A minibinder for a helical face of hemerythrin

The binder covers a mostly helical surface of a gammaproteobacterial hemerythrin, where phenylalanines, a leucine and a proline form a nonpolar patch alongside several arginines. Every structure and outcome described here is predicted by a model, and none has been checked by experiment.

Target sequence: MPGSAEKKPLLLLGYDPIDEDHRDFMAIIEDIMGVDNVGFATMFEALLSHTEAHFERENKLMEASGYPAMGEHRGEHARVMGEFKQFHQRVKRGLIPFGRAFVAERLLPWFELHITTMDAALAAHLRASHH

Starting binder, 91 residues: SAARIRYAILIRFLRYVRSVSPFLYAAAKAYAEEAGGVDIRDPDSDPSSLDFEILVEESVAGFEPTLSGRRYRRAKRELERFRRADRRYAN

The two are predicted to dock like this:
């Protein structure tokens, strides 16, 4: 990009395992936005699997560290996974436009807010409570 | 014509869905355009290839996790009215 001195980085929270998961999430998002309908279902499942694993890792970190707001955070994860799985069923039935709208209009905006609010608080807690 | 009436029903359905959930509106609109071949800005679009039954079914299902029970039941009833209206002109 001519004239650019700096790329816009993914927001880093200062806790490497979470930051890495967030980078991987965004990489899949970028790929899925450009994929045709034939490839979309496979990539949607990959995004779901990654997100589920990421939430499980965060849930375990919250439990192990005694995170005071764990209940609220896990509840939000469960809500999002419920929606994600519901739209996965639509994608598996060939209703690809529903999957695309979920990713672009629901999941990504939620993710951007979630990392700057709930995940940021978790990351700060983990840094303070972990060696 | 029947096609024109069905198009009008689709537009009113989409407006209702948008009023309840902008997120599900984006999905329903994309389905109508991609699967149905409908240009929602062109009243001359022929919606006959659109499976309106699937569109209603998936929109109702999409409301369930996002609305309270009372609001969900109301939204479901409204979408069923659109389905009945479309059926009158589908055959």
């Amino acid at each position: 990009m001519p004239g650019s001195a700096e790329k816009k980085p993914l927001l880093l929270l200062g806790y490497d395992p979470i930051d890495e998961d967030h980078r991987d999430f965004m990489a899949i998002i970028e790929d899925i936005m450009g994929v045709d309908n034939v490839g979309f279902a496979t990539m949607f499942e990959a995004l779901l699997s990654h997100t589920e694993a990421h939430f499980e890792r965060e849930n375990k970190l919250m439990e192990a560290s005694g995170y005071p707001a764990m209940g609220e955070h896990r509840g939000e994860h469960a809500r999002v996974m419920g929606e994600f799985k519901q739209f996965h069923q639509r994608v598996k039935r060939g209703l690809i436009p529903f999957g695309r709208a979920f990713v672009a209009e629901r999941l990504l905006p939620w993710f951007e807010l979630h990392i700057t609010t709930m995940d940021a608080a978790l990351a700060a807690h983990l840094r303070a409570s972990h060696h | 014509s029947a096609a024109r009436i069905r198009y009008a029903i689709l537009i009113r359905f989409l407006r209702y869905v948008r009023s309840v959930s902008p997120f599900l509106y984006a999905a329903a609109k994309a389905y109508a355009e991609e699967a149905g071949g409908v240009d929602i800005r062109d009243p001359d679009s022929d919606p006959s290839s659109l499976d309106f039954e699937i569109l209603v079914e998936e929109s109702v299902a999409g409301f369930e996790p996002t609305l309270s029970g009372r609001r969900y039941r109301r939204a479901k009833r409204e979408l069923e009215r659109f389905r009945r209206a479309d059926r009158r002109y589908a055959n």

At the start, the binder's helix 2 lays Phe23, Leu24, Ala27, Tyr31 and Glu34 across this patch. From helix 3, Ile54 touches target Leu95, Pro65 touches target Gln86, and Glu58 forms salt bridges with target Arg90 and Arg93. Each step makes one or more swaps in the binder and is compared with the running best.

1. What does p.Ala27Ile + p.Tyr31Ala do to the starting design? It makes binding less likely, by the model. In helix 2, Ala27 rests against target Phe98, and Tyr31 covers target Leu95, Pro97 and Phe98. The variant cannot be placed reliably. Crowding at 27 or the missing ring at 31 could be responsible, and the starting design remains the running best.

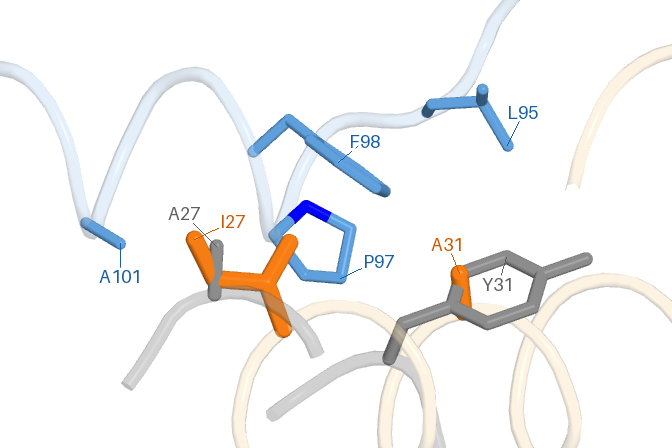
The p.Ala27Ile + p.Tyr31Ala swaps, with old side chains in gray, new ones in orange, and target Leu95, Pro97, Phe98 and Ala101 in blue. Throughout, dashed lines are the polar contacts of just the one model drawn; some don't hold up in repeat predictions, and the text doesn't count them.

2. How does p.Leu24Trp fare? By the model, the design is far more likely to bind, and it becomes the running best. Leu24 in helix 2 reaches only target Phe87, whereas tryptophan also meets target Arg90 and Phe98. The broad indole probably fills space that leucine leaves open, outweighing the lost contact between binder Pro65 and target Gln86.

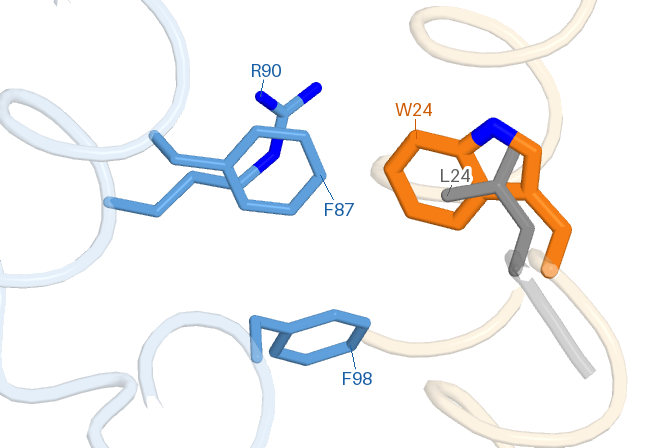
The p.Leu24Trp swap beside target Phe87, Arg90 and Phe98.

3. What follows from p.Tyr31Lys + p.Glu58Leu? Binding is far less likely, by the model, so both swaps are dropped. Tyr31 lies against target Pro97 and Phe98, while Glu58 pairs with target Arg90 and Arg93. No dependable arrangement emerges for the variant, plausibly because it gives up an aromatic ring and a complementary charge at once.

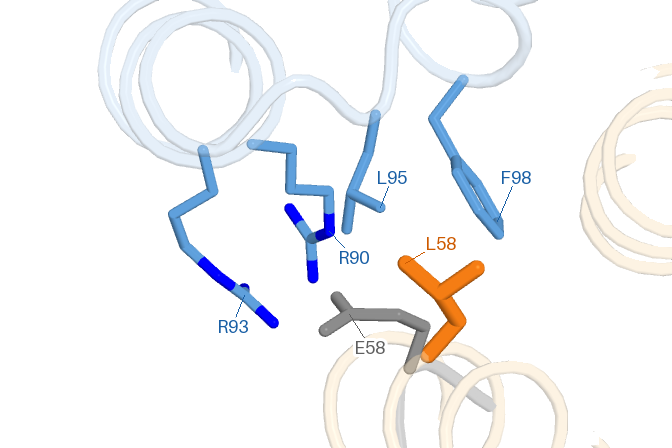
The p.Glu58Leu swap, overlaid on the earlier design's pose, with target Arg90, Arg93, Leu95 and Phe98.

4. Where does p.Phe23Glu + p.Trp24Asp lead? The model finds this variant far less likely to bind, and the running best stands. Between them, the two helix 2 rings touch target Phe87, Phe98, Phe102 and several neighbours. With acids in their place, the binder's position is uncertain. Burying carboxylates against phenylalanines is probably too costly, even with arginines nearby.

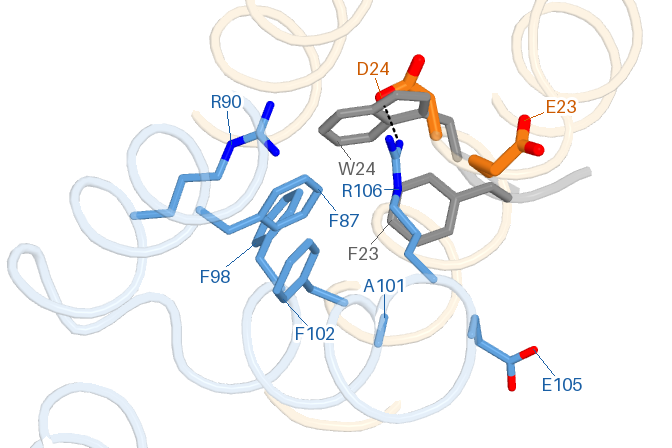
The p.Phe23Glu + p.Trp24Asp swaps among target Phe87, Arg90, Phe98, Phe102 and Arg106.

5. How does p.Ala28Leu + p.Tyr31Ile compare? It is far less likely to bind, by the model, and is set aside. Ala28 in helix 2 only grazes target Phe98, while Tyr31 sits on that ring and on target Pro97. The new contacts cannot be read with confidence. Leucine may not fit at 28, or branched isoleucine may be a poor substitute for a flat ring.

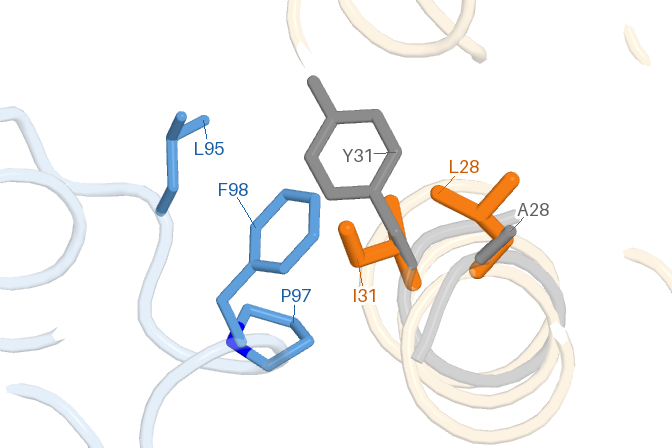
The p.Ala28Leu + p.Tyr31Ile swaps near target Leu95, Pro97 and Phe98.

6. What comes of p.Ala30Arg + p.Ala61Glu? The result is far more likely to bind, by the model, and both swaps enter the running best. Each alanine has only marginal contact with the target. Now Arg30 in helix 2 stretches over target Pro97, Arg100 and Ala101, and Glu61 in helix 3 forms a salt bridge with target Arg90. Added packing, charge pairing or both may account for the gain.

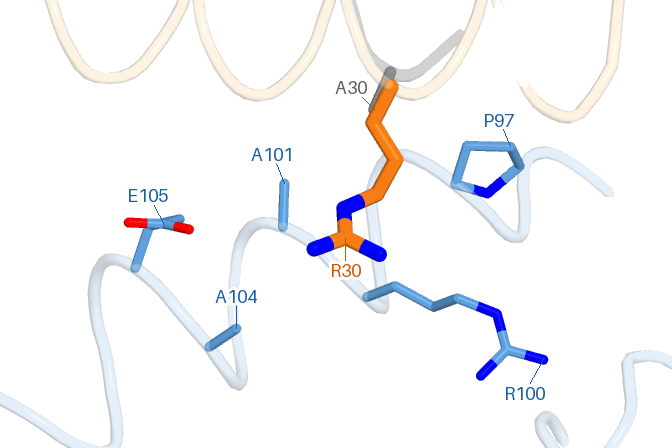
The p.Ala30Arg swap with target Pro97, Arg100, Ala101, Ala104 and Glu105.

7. What is the effect of p.Glu34Asp + p.Leu55Val? By the model, binding becomes far less likely, and neither swap is kept. Glu34 forms a salt bridge with target Arg100; aspartate instead hydrogen-bonds to target Asn37 and touches target Pro97. In helix 3, valine loses Leu55's faint contact with target Phe98. Binder Arg30 also leaves target Pro97 and pairs with target Glu105. Both swaps preserve chemistry while shortening the side chain, suggesting that reach matters for at least one.

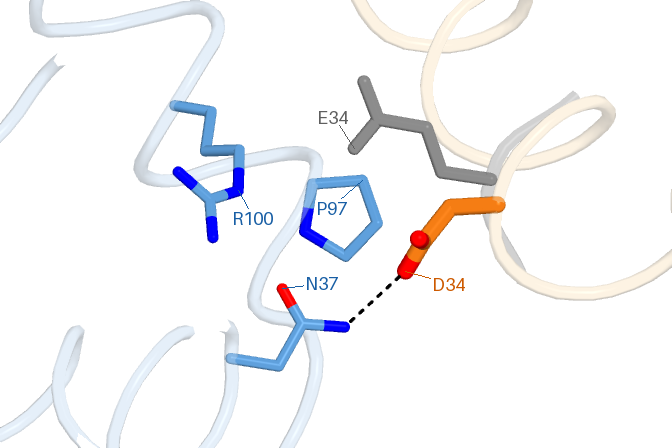
The p.Glu34Asp swap with target Asn37, Pro97 and Arg100.

8. What happens with p.Phe23Trp + p.Glu58Lys? The model rates the design far less likely to bind, leaving the running best unchanged. Phe23 nestles among target Phe87, Ala101, Phe102, Glu105 and Arg106, and Glu58 bridges target Arg90 and Arg93. The variant has no trustworthy placement. Lysine probably repels those two arginines, and tryptophan may be too bulky at 23.

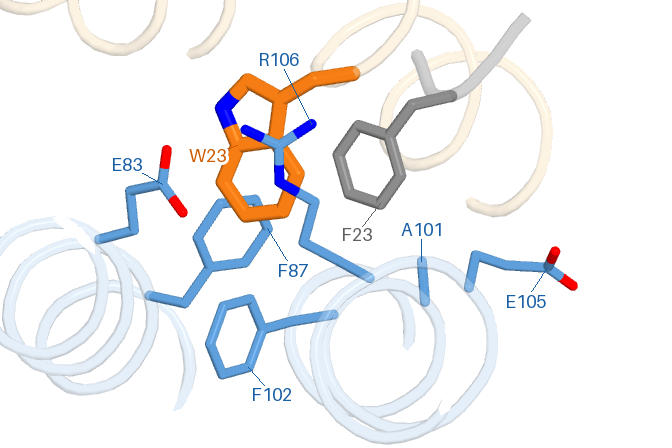
The p.Phe23Trp swap among target Phe87, Ala101, Phe102, Glu105 and Arg106.

9. How does the design respond to p.Tyr7His? It is about as likely to bind as before, by the model, and Tyr7 stays. Neither side chain at this helix 1 position keeps in contact with the target, which probably explains why exchanging the rings matters so little.

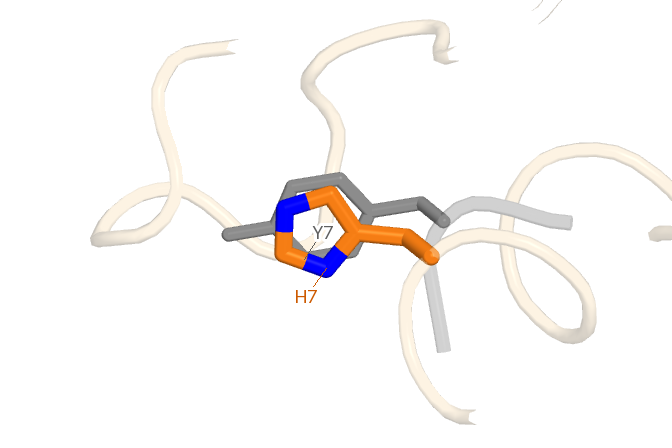
The p.Tyr7His swap, with no target residue near enough to draw.

10. What does p.Ser21Asp + p.Ala26Leu + p.Gly62Tyr bring? This design is more likely to bind, by the model, and becomes the running best. In a loop, Asp21 brushes target Arg106, where serine has no lasting contact. Leu26 in helix 2 turns a glancing touch on target Glu105 into packing. In helix 3, Gly62 only skims target Arg90, but Tyr62 lies against target Phe87 and hydrogen-bonds to target Arg106. Meanwhile, binder Glu61 shifts its salt bridge from target Arg90 to Arg93. The wider coverage probably helps, though no single swap can be credited.

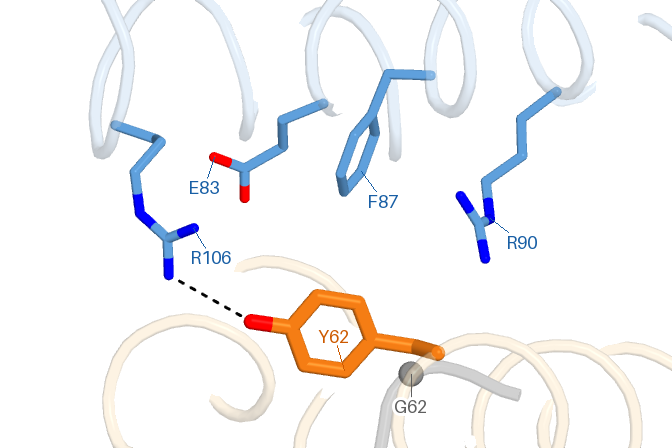
The p.Gly62Tyr swap with target Glu83, Phe87, Arg90 and Arg106.

11. How does p.Arg30Gln + p.Glu34Gln + p.Glu58Arg turn out? By the model, it is far less likely to bind, and it is discarded. In the running best, Arg30 and Glu34 both touch target Pro97, and Glu58 pairs with target Arg90 and Arg93. The variant settles into no convincing position. An arginine facing two arginines is a plausible cause, although the glutamines may contribute.

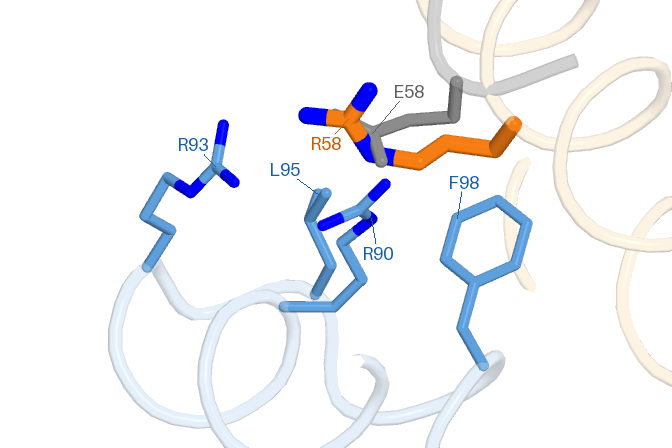
The p.Glu58Arg swap with target Arg90, Arg93, Leu95 and Phe98.

12. What about p.Asp21Gly + p.Leu55Arg? The model makes this variant far less likely to bind, so the running best holds. Asp21 has only a light contact with target Arg106, while Leu55 now presses against target Phe98. The altered complex is too uncertain to yield contacts. Arginine may bring charge into a nonpolar spot, and glycine may loosen the loop.

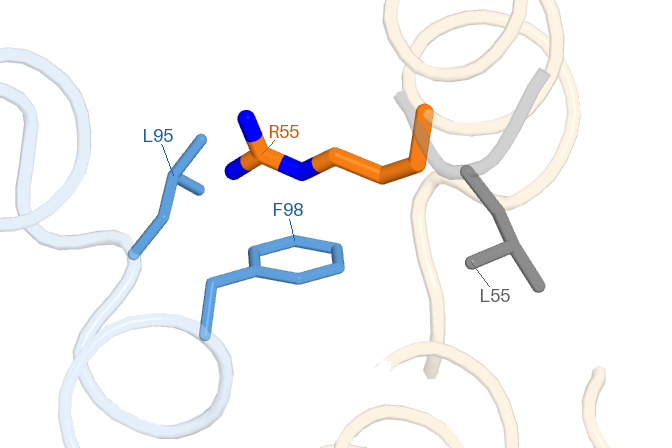
The p.Leu55Arg swap, overlaid on the earlier design's pose, with target Leu95 and Phe98.

13. Where does p.Tyr7His + p.Val56Phe leave the design? Binding is about equally likely, by the model, and neither swap is carried forward. Neither position holds a contact with the target before or after. Although residue 56 belongs to helix 3, a larger side chain there apparently adds nothing to the interface.

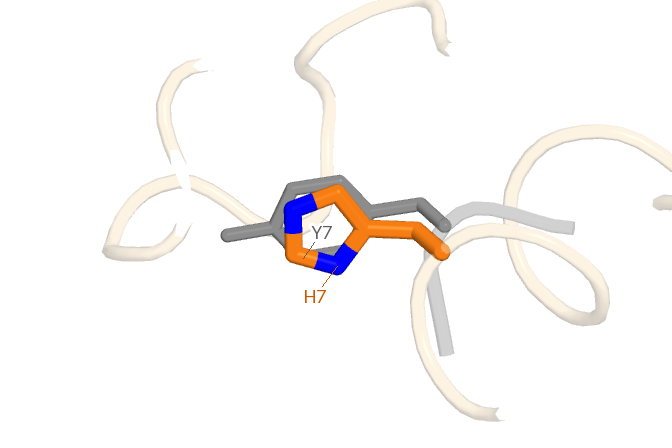
The p.Tyr7His swap, with no target residue within drawing range.

14. What results from p.Phe23Met + p.Trp24Leu + p.Tyr62Gln? The design is less likely to bind, by the model, so all three rings stay. Met23 keeps phenylalanine's partners except target Glu105. Leu24 loses target Phe87 and scarcely reaches target Phe98. Gln62 hydrogen-bonds to target Arg90, giving up tyrosine's contacts with target Phe87 and Arg106. Thinner packing around target Phe87 is a reasonable explanation.

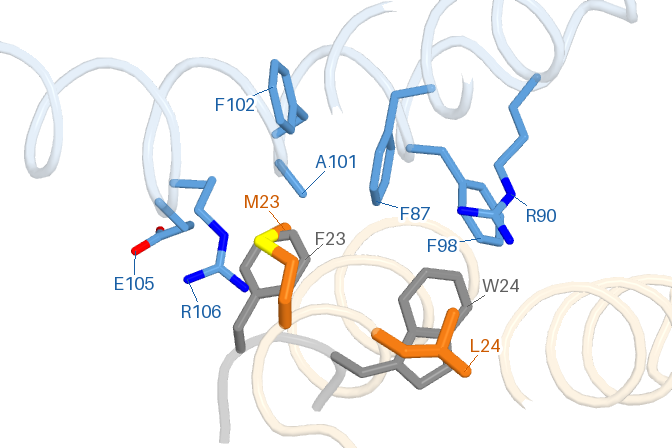
The p.Phe23Met + p.Trp24Leu swaps among target Phe87, Arg90, Phe98, Phe102 and Arg106.

15. How does p.Arg30Met perform? By the model, it is roughly as likely to bind as the running best, which keeps Arg30. Methionine touches the same target residues: Pro97, Arg100 and Ala101. This suggests that what arginine offers here is a long side chain for packing, and that its charge is dispensable.

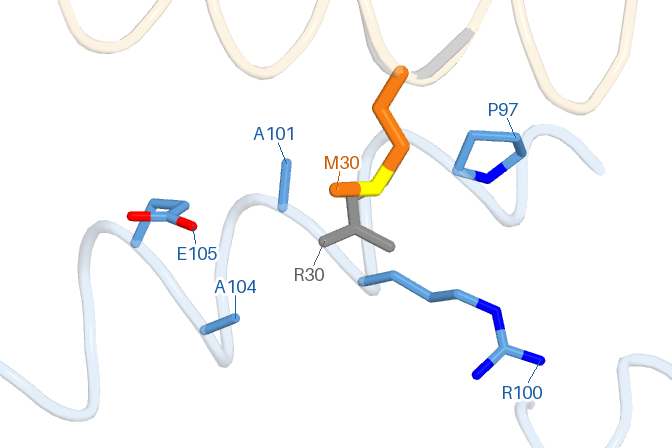
The p.Arg30Met swap with target Pro97, Arg100, Ala101, Ala104 and Glu105.

16. What does p.Phe23Trp + p.Trp24Leu do? It leaves the design far less likely to bind, by the model, and is not adopted. Of Phe23's partners, Trp23 retains only target Arg106, while Leu24 loses hold of target Phe87 and Phe98. Tryptophan at 23 does not make up for its removal from 24, perhaps because the space at 23 suits a smaller side chain.

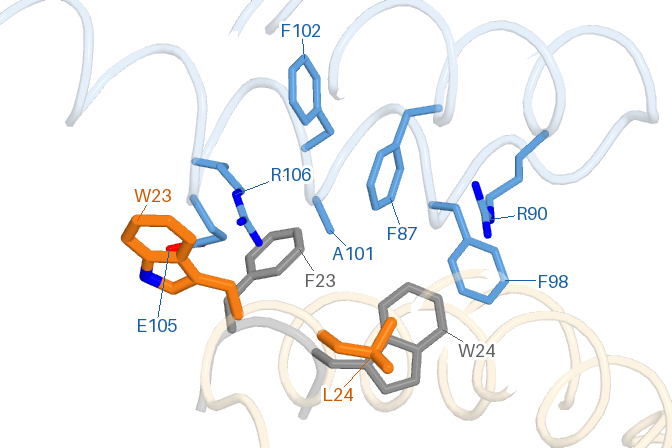
The p.Phe23Trp + p.Trp24Leu swaps among target Phe87, Phe98, Phe102 and Arg106.

17. How does p.Phe23Tyr + p.Tyr62Lys fare? The model judges it far less likely to bind, and the running best is retained. Tyr23 still meets target Phe87 and Arg106 but loses target Ala101, Phe102 and Glu105. Lys62 gives up target Phe87 and Arg106 and merely grazes target Arg90, which binder Trp24 touches again. The added hydroxyl may fit poorly at 23, and lysine may be unwelcome among arginines.

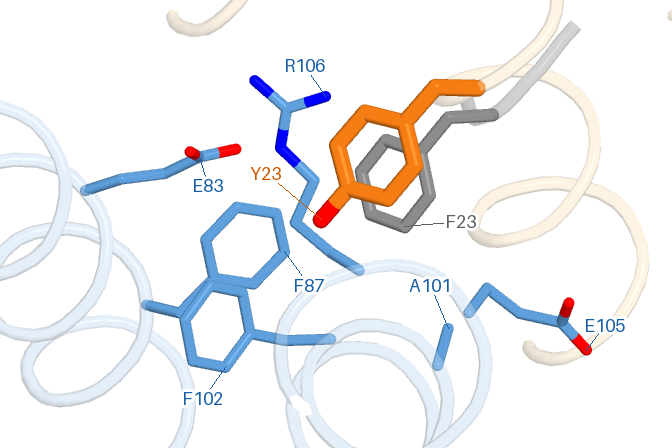
The p.Phe23Tyr swap among target Phe87, Ala101, Phe102, Glu105 and Arg106.

The best design overall comes from step 10 and carries p.Ser21Asp + p.Leu24Trp + p.Ala26Leu + p.Ala30Arg + p.Ala61Glu + p.Gly62Tyr. By the model, it is far more likely to bind than the starting design, and its interface is predicted with confidence.

Final binder sequence: SAARIRYAILIRFLRYVRSVDPFWYLAAKRYAEEAGGVDIRDPDSDPSSLDFEILVEESVEYFEPTLSGRRYRRAKRELERFRRADRRYAN

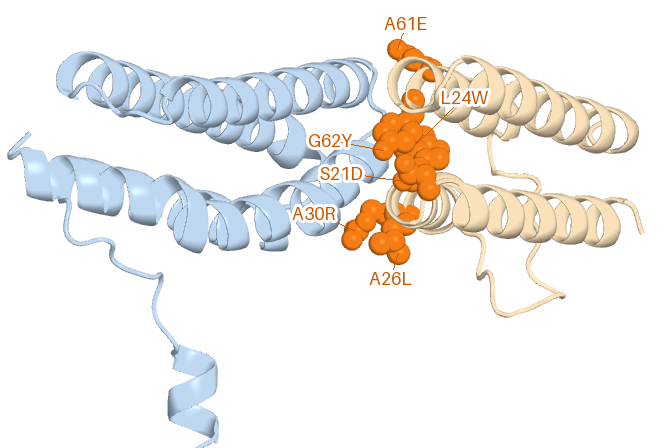
The whole final complex, with the target in pale blue, the binder in pale orange, and side chains that differ from the start as orange spheres.

On this target, the predictions favor an aromatic core on binder helix 2: Phe23 against target Phe87 and Phe102, Trp24 across target Phe87 and Phe98, and Tyr31 over target Pro97 and Phe98. Tryptophan at 24 has the clearest support, since it improves the prediction on its own; the other preferences are inferred largely from combined swaps. Around this core, the favored design keeps alanines at 27 and 28, with leucine at 26 and glutamate at 34. A long side chain suits position 30, where arginine and methionine serve about equally.

On helix 3, the predictions favor glutamates at 58 and 61 facing the target's Arg90 and Arg93, nonpolar Ile54 and Leu55 against target Leu95 and Phe98, and Tyr62 reaching target Phe87 and Arg106. They disfavor combinations that replace the core rings, shorten 34 and 55 together, remove the acid at 58, or put a positive charge at 55, 58 or 62. The swaps at 7 and 56, which make no lasting contact with the target, offer no predicted gain.